A phenylalanine on a helix of the target, a cytochrome P450 from flowering plants (Mesangiospermae), lies against the strands and first helix of a 67-residue minibinder. All structures and binding effects described here are computed predictions rather than measurements.

Target sequence: MQDMFAAGTETTFIALEWAMSELIKNPAAMRRLQHEVRGGTTAAVAPHAGITSADALGTSATRYLKAVVKETLRLHPPVPLLLPRECMGDTDVLGCHVVKGTRVFVNAWAIHRDPATWHAPDDFLPERFLESEVDFRGGHFQFIPFGAGRRICPGMQFGLDTVELALANLVRMFDWDLPDGEALDMSDAPGLTTPRRVALRLVVRPFQCVGPLNLVD

Starting binder: MAMIIKAKEPLSKSDERKFKRFFEYVFKGNVTVRFNKKNNYIFIFPTDDDDDDDIDDIIDEFEEEDE

That phenylalanine is the target's Phe13. The binder's first strand pairs with the target's backbone at Leu200, Leu202 and Val204, while its first helix covers a largely nonpolar surface including target Leu16, Ala166, Leu170 and Phe174. Every edited residue belongs to the binder, and the residues it touches belong to the target.

## Candidate 1

The edits are M1G, I5L and K8A. Met1 rests on target Glu10, Phe13 and Ile14, and Ile5 on Trp176 and Val204. Lys8 hydrogen-bonds to Val204 through its backbone and lies against Val203 and Arg205.

The combination is predicted to strengthen binding and becomes the best design so far. Gly1 only grazes the target, Leu5 keeps Trp176, and Ala8 keeps the backbone bond and the Arg205 contact. Removing a positive charge beside that arginine plausibly relieves repulsion, though no edit is isolated.

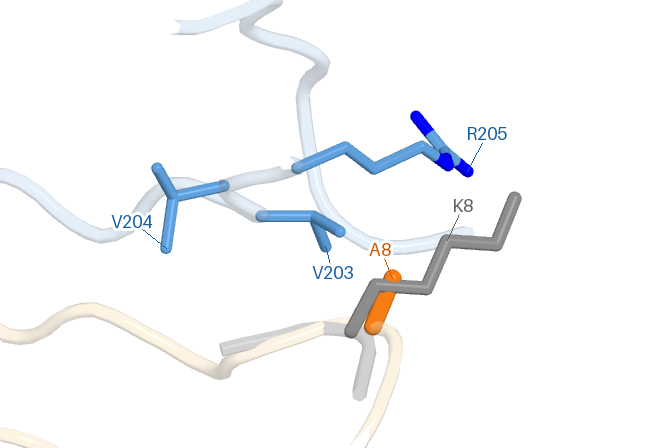
K8A near target Val203, Val204 and Arg205, with the old side chain gray, the new one orange and target residues blue. Each close-up shows one of several predicted models, with close polar atoms joined by dashes; the text counts only contacts that most of the models share.

## Candidate 2

L11M changes a loop residue touching target Pro206, and D53E a second-helix residue with no lasting target contact.

This pair outperforms the best design so far in silico and is carried forward. Neither new side chain holds a steady contact, and although binder Lys6 gains target Val203, the contacts do not explain the improvement.

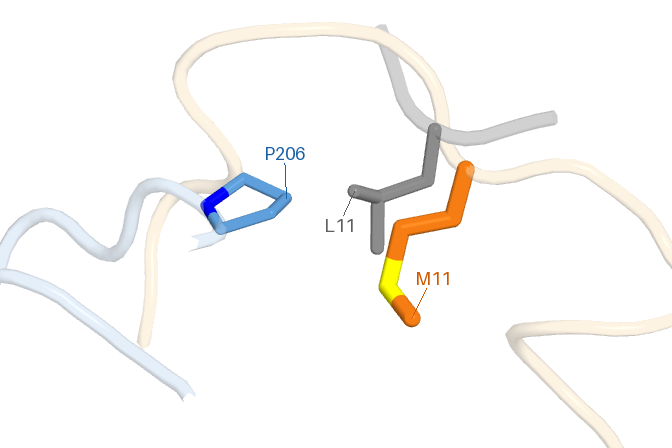
L11M beside target Pro206.

## Candidate 3

A2L, I4E and F27Y come together. Ala2 and Ile4 make backbone hydrogen bonds to the target's strand, with Ile4 also touching Ala199 and Arg201. Phe27 sits among target Thr12, Phe13, Leu16 and Thr162.

Binding is predicted to weaken sharply, and the edits are dropped. The binder can no longer be placed reliably. Crowding at position 2, a charge in the paired strand or a buried hydroxyl at 27 could each be responsible.

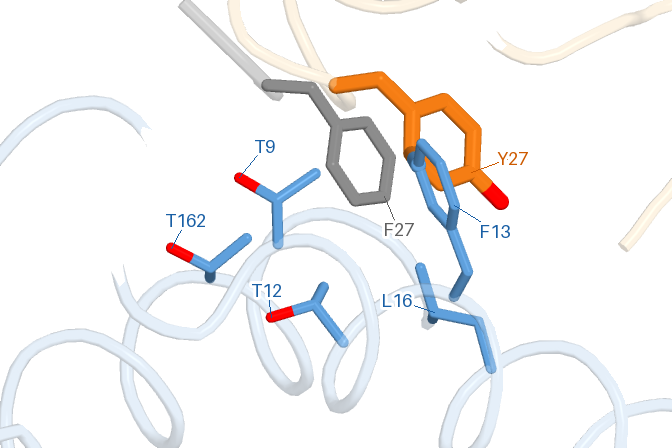
F27Y among target Thr9, Thr12, Phe13, Leu16 and Thr162.

## Candidate 4

F22Y and F27I both alter the first helix. Phe22 covers target Ala166, Asn169 and Leu170, while Phe27 occupies its site beside Phe13 and Leu16.

The candidate underperforms badly in silico and is discarded, again without a trustworthy binding arrangement. Isoleucine may underfill the Phe27 site, or tyrosine may bring a hydroxyl against nonpolar surface.

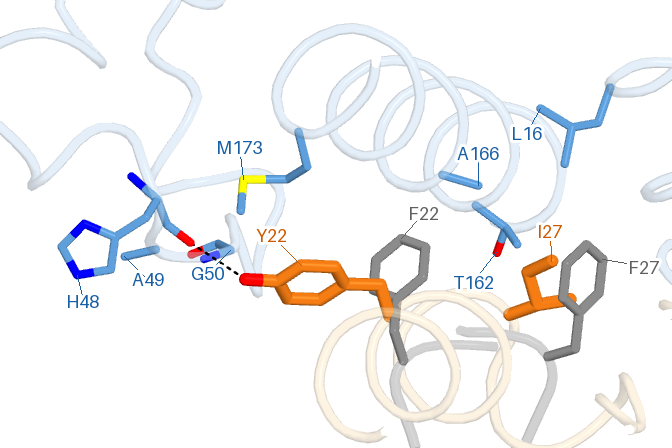
F22Y and F27I with target residues including Leu16, Thr162, Ala166 and Met173.

## Candidate 5

P46A replaces a third-strand proline on target Phe13, and F62Y a second-helix ring on Arg201.

These edits are expected to reduce affinity and are not kept. Both contacts persist, and binder Tyr41 and Glu65 add polar interactions with Arg201. However, binder Val31 leaves Phe13 and Val26 leaves Thr162, so the proline may help organize the nonpolar packing.

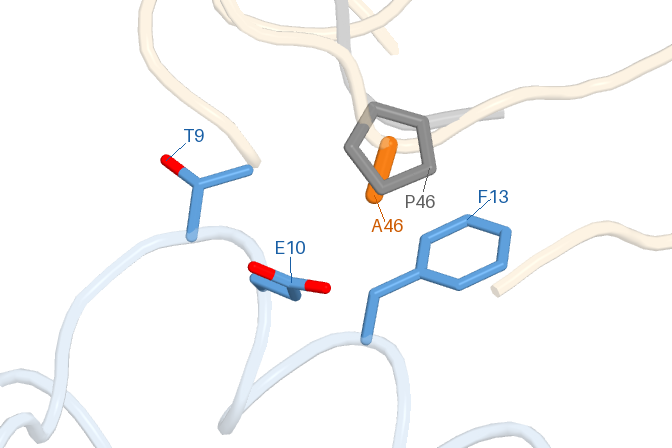
P46A near target Thr9, Glu10 and Phe13.

## Candidate 6

Next come R21L and K28G. Arg21, in the first helix, has no stable partner, while Lys28 in the following loop leans on target Phe158.

The pair is predicted to impair binding and is set aside. Neither replacement settles against the target. Losing the lysine's aliphatic contact with the ring, or loosening the loop with glycine, may be the cost.

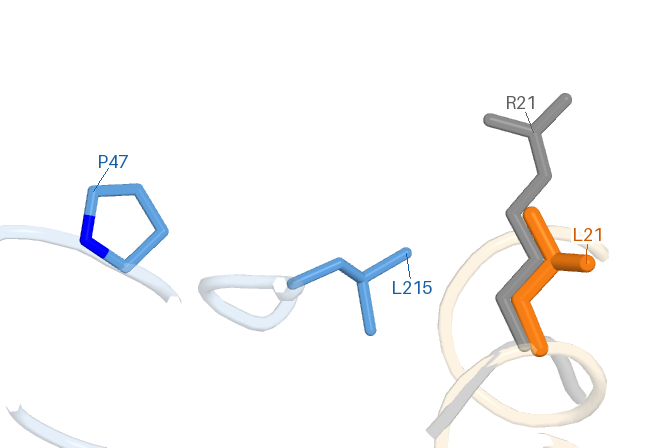
R21L with target Pro47 and Leu215.

## Candidate 7

F22I changes the ring on target Ala166, Asn169 and Leu170, and Y41N a third-strand residue that just brushes Arg201.

Predicted binding is essentially unchanged, so the best design so far stands. Ile22 keeps Asn169 and Leu170 and reaches Ile51 and Phe174, while Asn41 has no steady partner. A branched aliphatic side chain appears able to replace the ring.

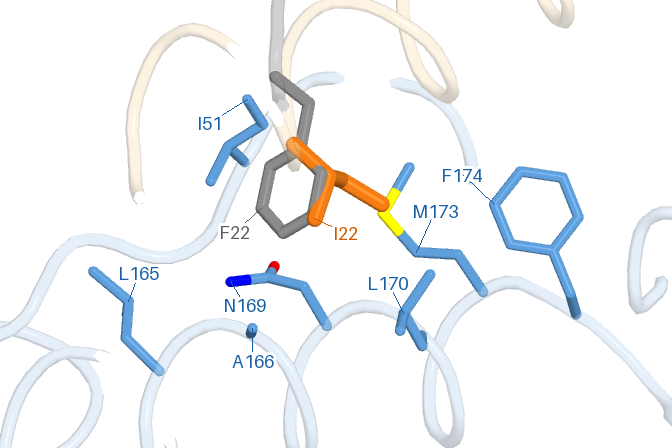
F22I among target residues including Ile51, Asn169, Leu170 and Phe174.

## Candidate 8

Y25W and P46W introduce tryptophans. Tyr25 skims target Leu165, and Pro46 rests on Phe13.

A large drop in affinity is expected, and neither edit is retained. The new rings lie on those same residues, but binder Ala2 loses its hydrogen bonds to target Glu17 and Leu200. The added bulk may push the start of the first strand out of place.

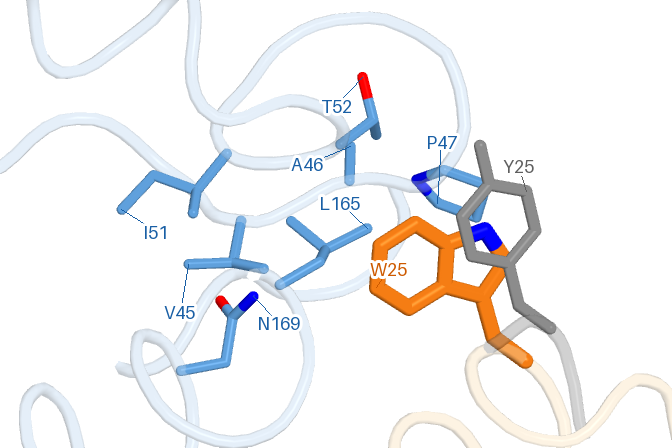
Y25W near target residues including Ile51, Leu165 and Asn169.

## Candidate 9

F19L is paired with F22I in the first helix. Phe19 touches target Phe174, and Phe22 touches Ala166, Asn169 and Leu170.

Together they are predicted to improve binding, giving a new best design so far. Leu19 holds Phe174, and Ile22 adds Ile51 and Met173 to the old ring's partners. Binder Leu5, Met11 and Asp15 gain target Val204, Phe174 and Pro206, respectively. Smaller side chains may seat the helix better. Since F22I with Y41N changed little, the benefit could come from F19L or from the pairing.

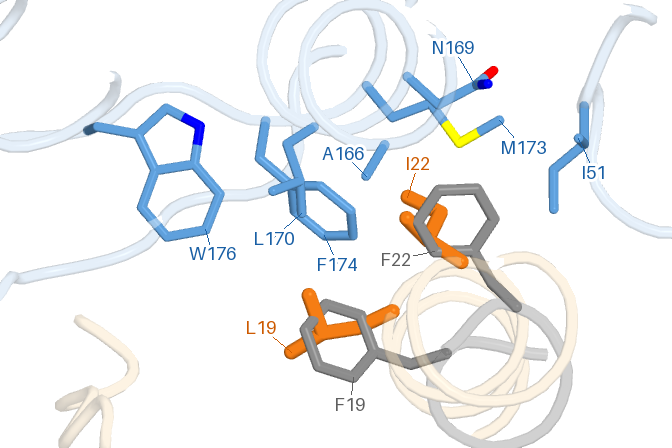
F19L and F22I against target residues including Ile51, Leu170, Met173 and Phe174.

## Candidate 10

A7E alters a first-strand residue at the fringe of target Val204, and Y25R a ring now lying on Ile51.

The candidate performs about equally in silico and is not adopted. Glu7 remains marginal and Arg25 keeps Ile51, presumably through its aliphatic stem. Both positions seem exposed enough to accept a charge.

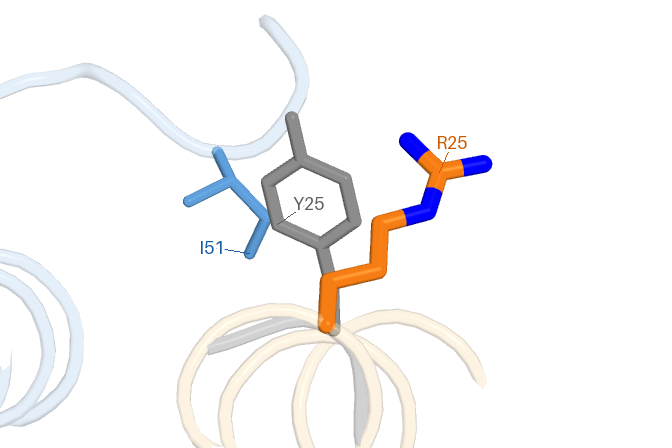
Y25R beside target Ile51.

## Candidate 11

L5V and F62A shorten side chains. Leu5 lies on target Trp176 and Val204, and Phe62 on Arg201.

No appreciable change in affinity is expected, and the edits are left behind. Val5 preserves both partners, while Ala62 hardly reaches Arg201, suggesting that the ring there contributes little.

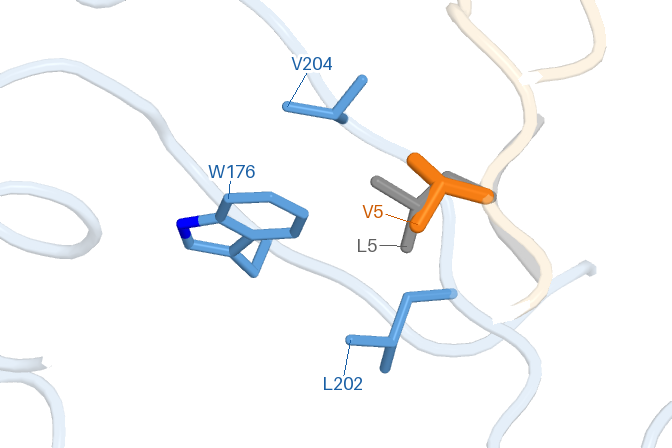
L5V with target Trp176, Leu202 and Val204.

## Candidate 12

A8M accompanies P46W. Ala8 bonds to the backbone of target Val204 and touches Arg205, while Pro46 contacts Phe13.

This combination is predicted to weaken binding and is dropped. Met8 trades both interactions for Val203, and Trp46 spreads across Thr9, Glu10 and Phe13. The wider contact may not repay the lost backbone bond.

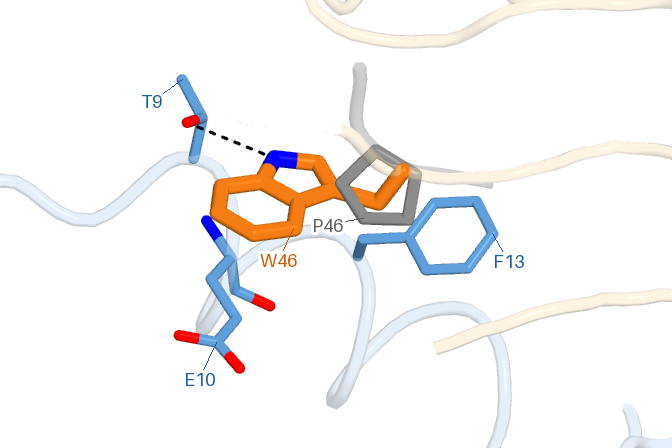
P46W near target Thr9, Glu10 and Phe13.

## Candidate 13

A8W and L19V change the alanine beside target Val204 and Arg205 and the leucine on Phe174.

The candidate underperforms in silico and is not kept. Trp8 retains the backbone bond and touches Val203 and Arg205, and Val19 still meets Phe174. The contacts offer no clear cause, though tryptophan could strain the loop or valine destabilize the helix.

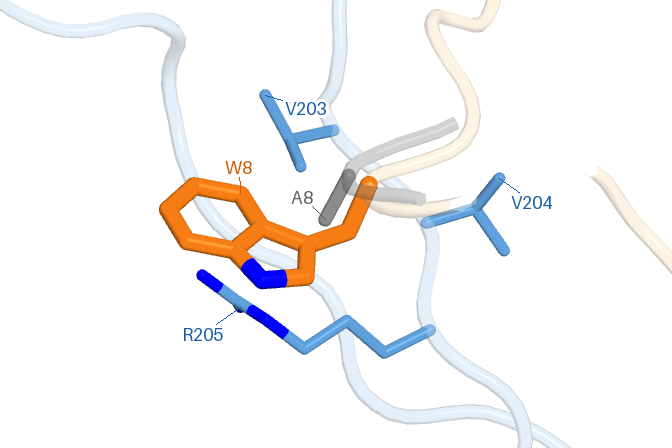
A8W beside target Val203, Val204 and Arg205.

## Candidate 14

R21M replaces an arginine now touching target Ile51, and F62Y again changes the ring on Arg201.

Predicted affinity stays about level, leaving the best design so far in place. Met21 reaches Gly50, Thr52 and Asn169, and Tyr62 hydrogen-bonds to Arg201. Binder Ile22 and Tyr25 lose Ile51, so gains and losses may cancel. The apparent tolerance of F62Y points toward P46A as the problem in candidate 5.

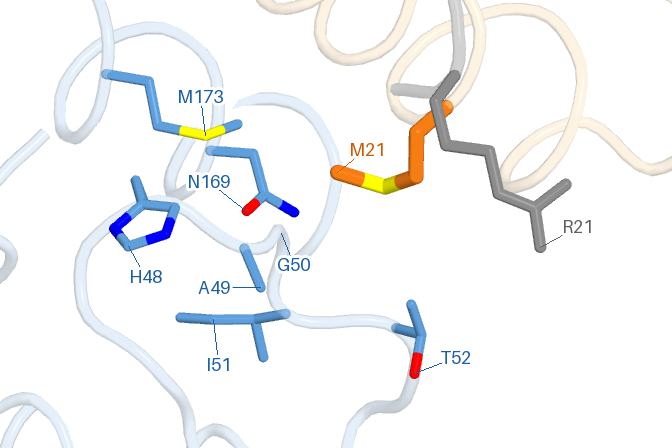
R21M among target residues including Gly50, Ile51, Thr52 and Asn169.

## Candidate 15

A8M returns with I44M. Ala8 adjoins target Val204 and Arg205, and Ile44 in the third strand touches Phe13.

The edits are expected to reduce affinity and are discarded. Met44 keeps Phe13, but Met8 again contacts Val203 and loses the backbone bond. Every enlargement of Ala8 accompanies a predicted loss, suggesting that bulk suits this loop poorly, although each comes with another edit.

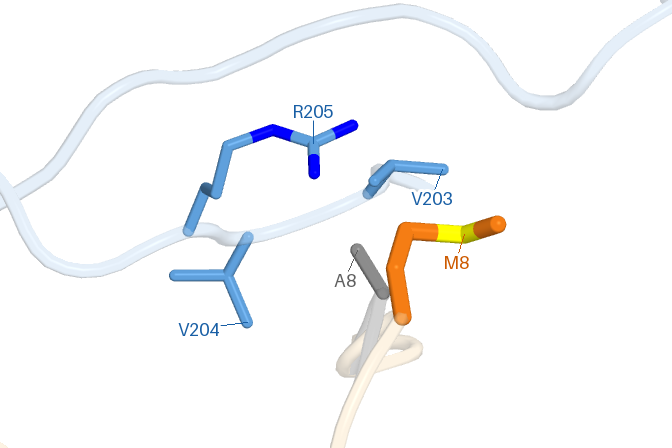
A8M beside target Val203, Val204 and Arg205.

## The resulting design

Candidate 9 is the overall best, carrying M1G, I5L, K8A, L11M, F19L, F22I and D53E. It far outperforms the start in silico, with a confidently modelled interface.

Final binder: GAMILKAAEPMSKSDERKLKRIFEYVFKGNVTVRFNKKNNYIFIFPTDDDDDEDIDDIIDEFEEEDE

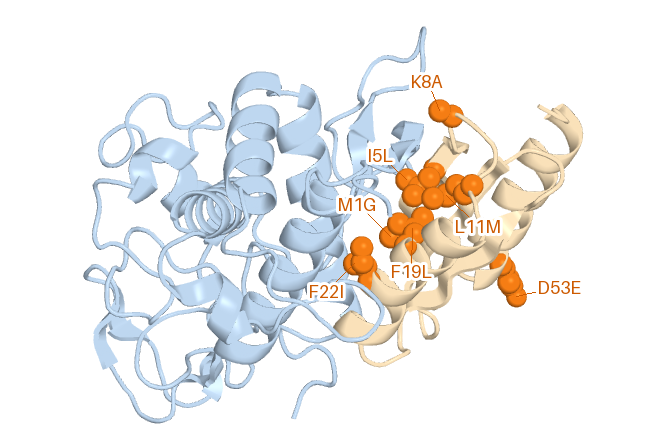
The final complex, with the target pale blue, the binder pale orange and side chains differing from the start as orange spheres.

## What this target wants

The predictions favor a strand whose backbone pairs with target Leu200, Leu202 and Val204 through binder positions 2, 4, 6 and 8. Position 5 suits an aliphatic side chain against target Trp176, and position 8 a small, uncharged one beside Arg205.

Along the helix, they favor leucine at 19 on target Phe174 together with isoleucine at 22 near Leu170 and Met173. Around target Phe13, they favor keeping the binder's nonpolar cluster of Met3, Phe23, Phe27, Val31, Ile44 and Pro46. Binder positions 7, 25 and 62 allow some variation.

Replacing Phe27 or Pro46, enlarging Ala8 and putting glycine at 28 are best avoided, as each accompanies weaker predicted binding, though never as a lone edit. Extra polar contacts with target Arg201 bring no evident predicted gain.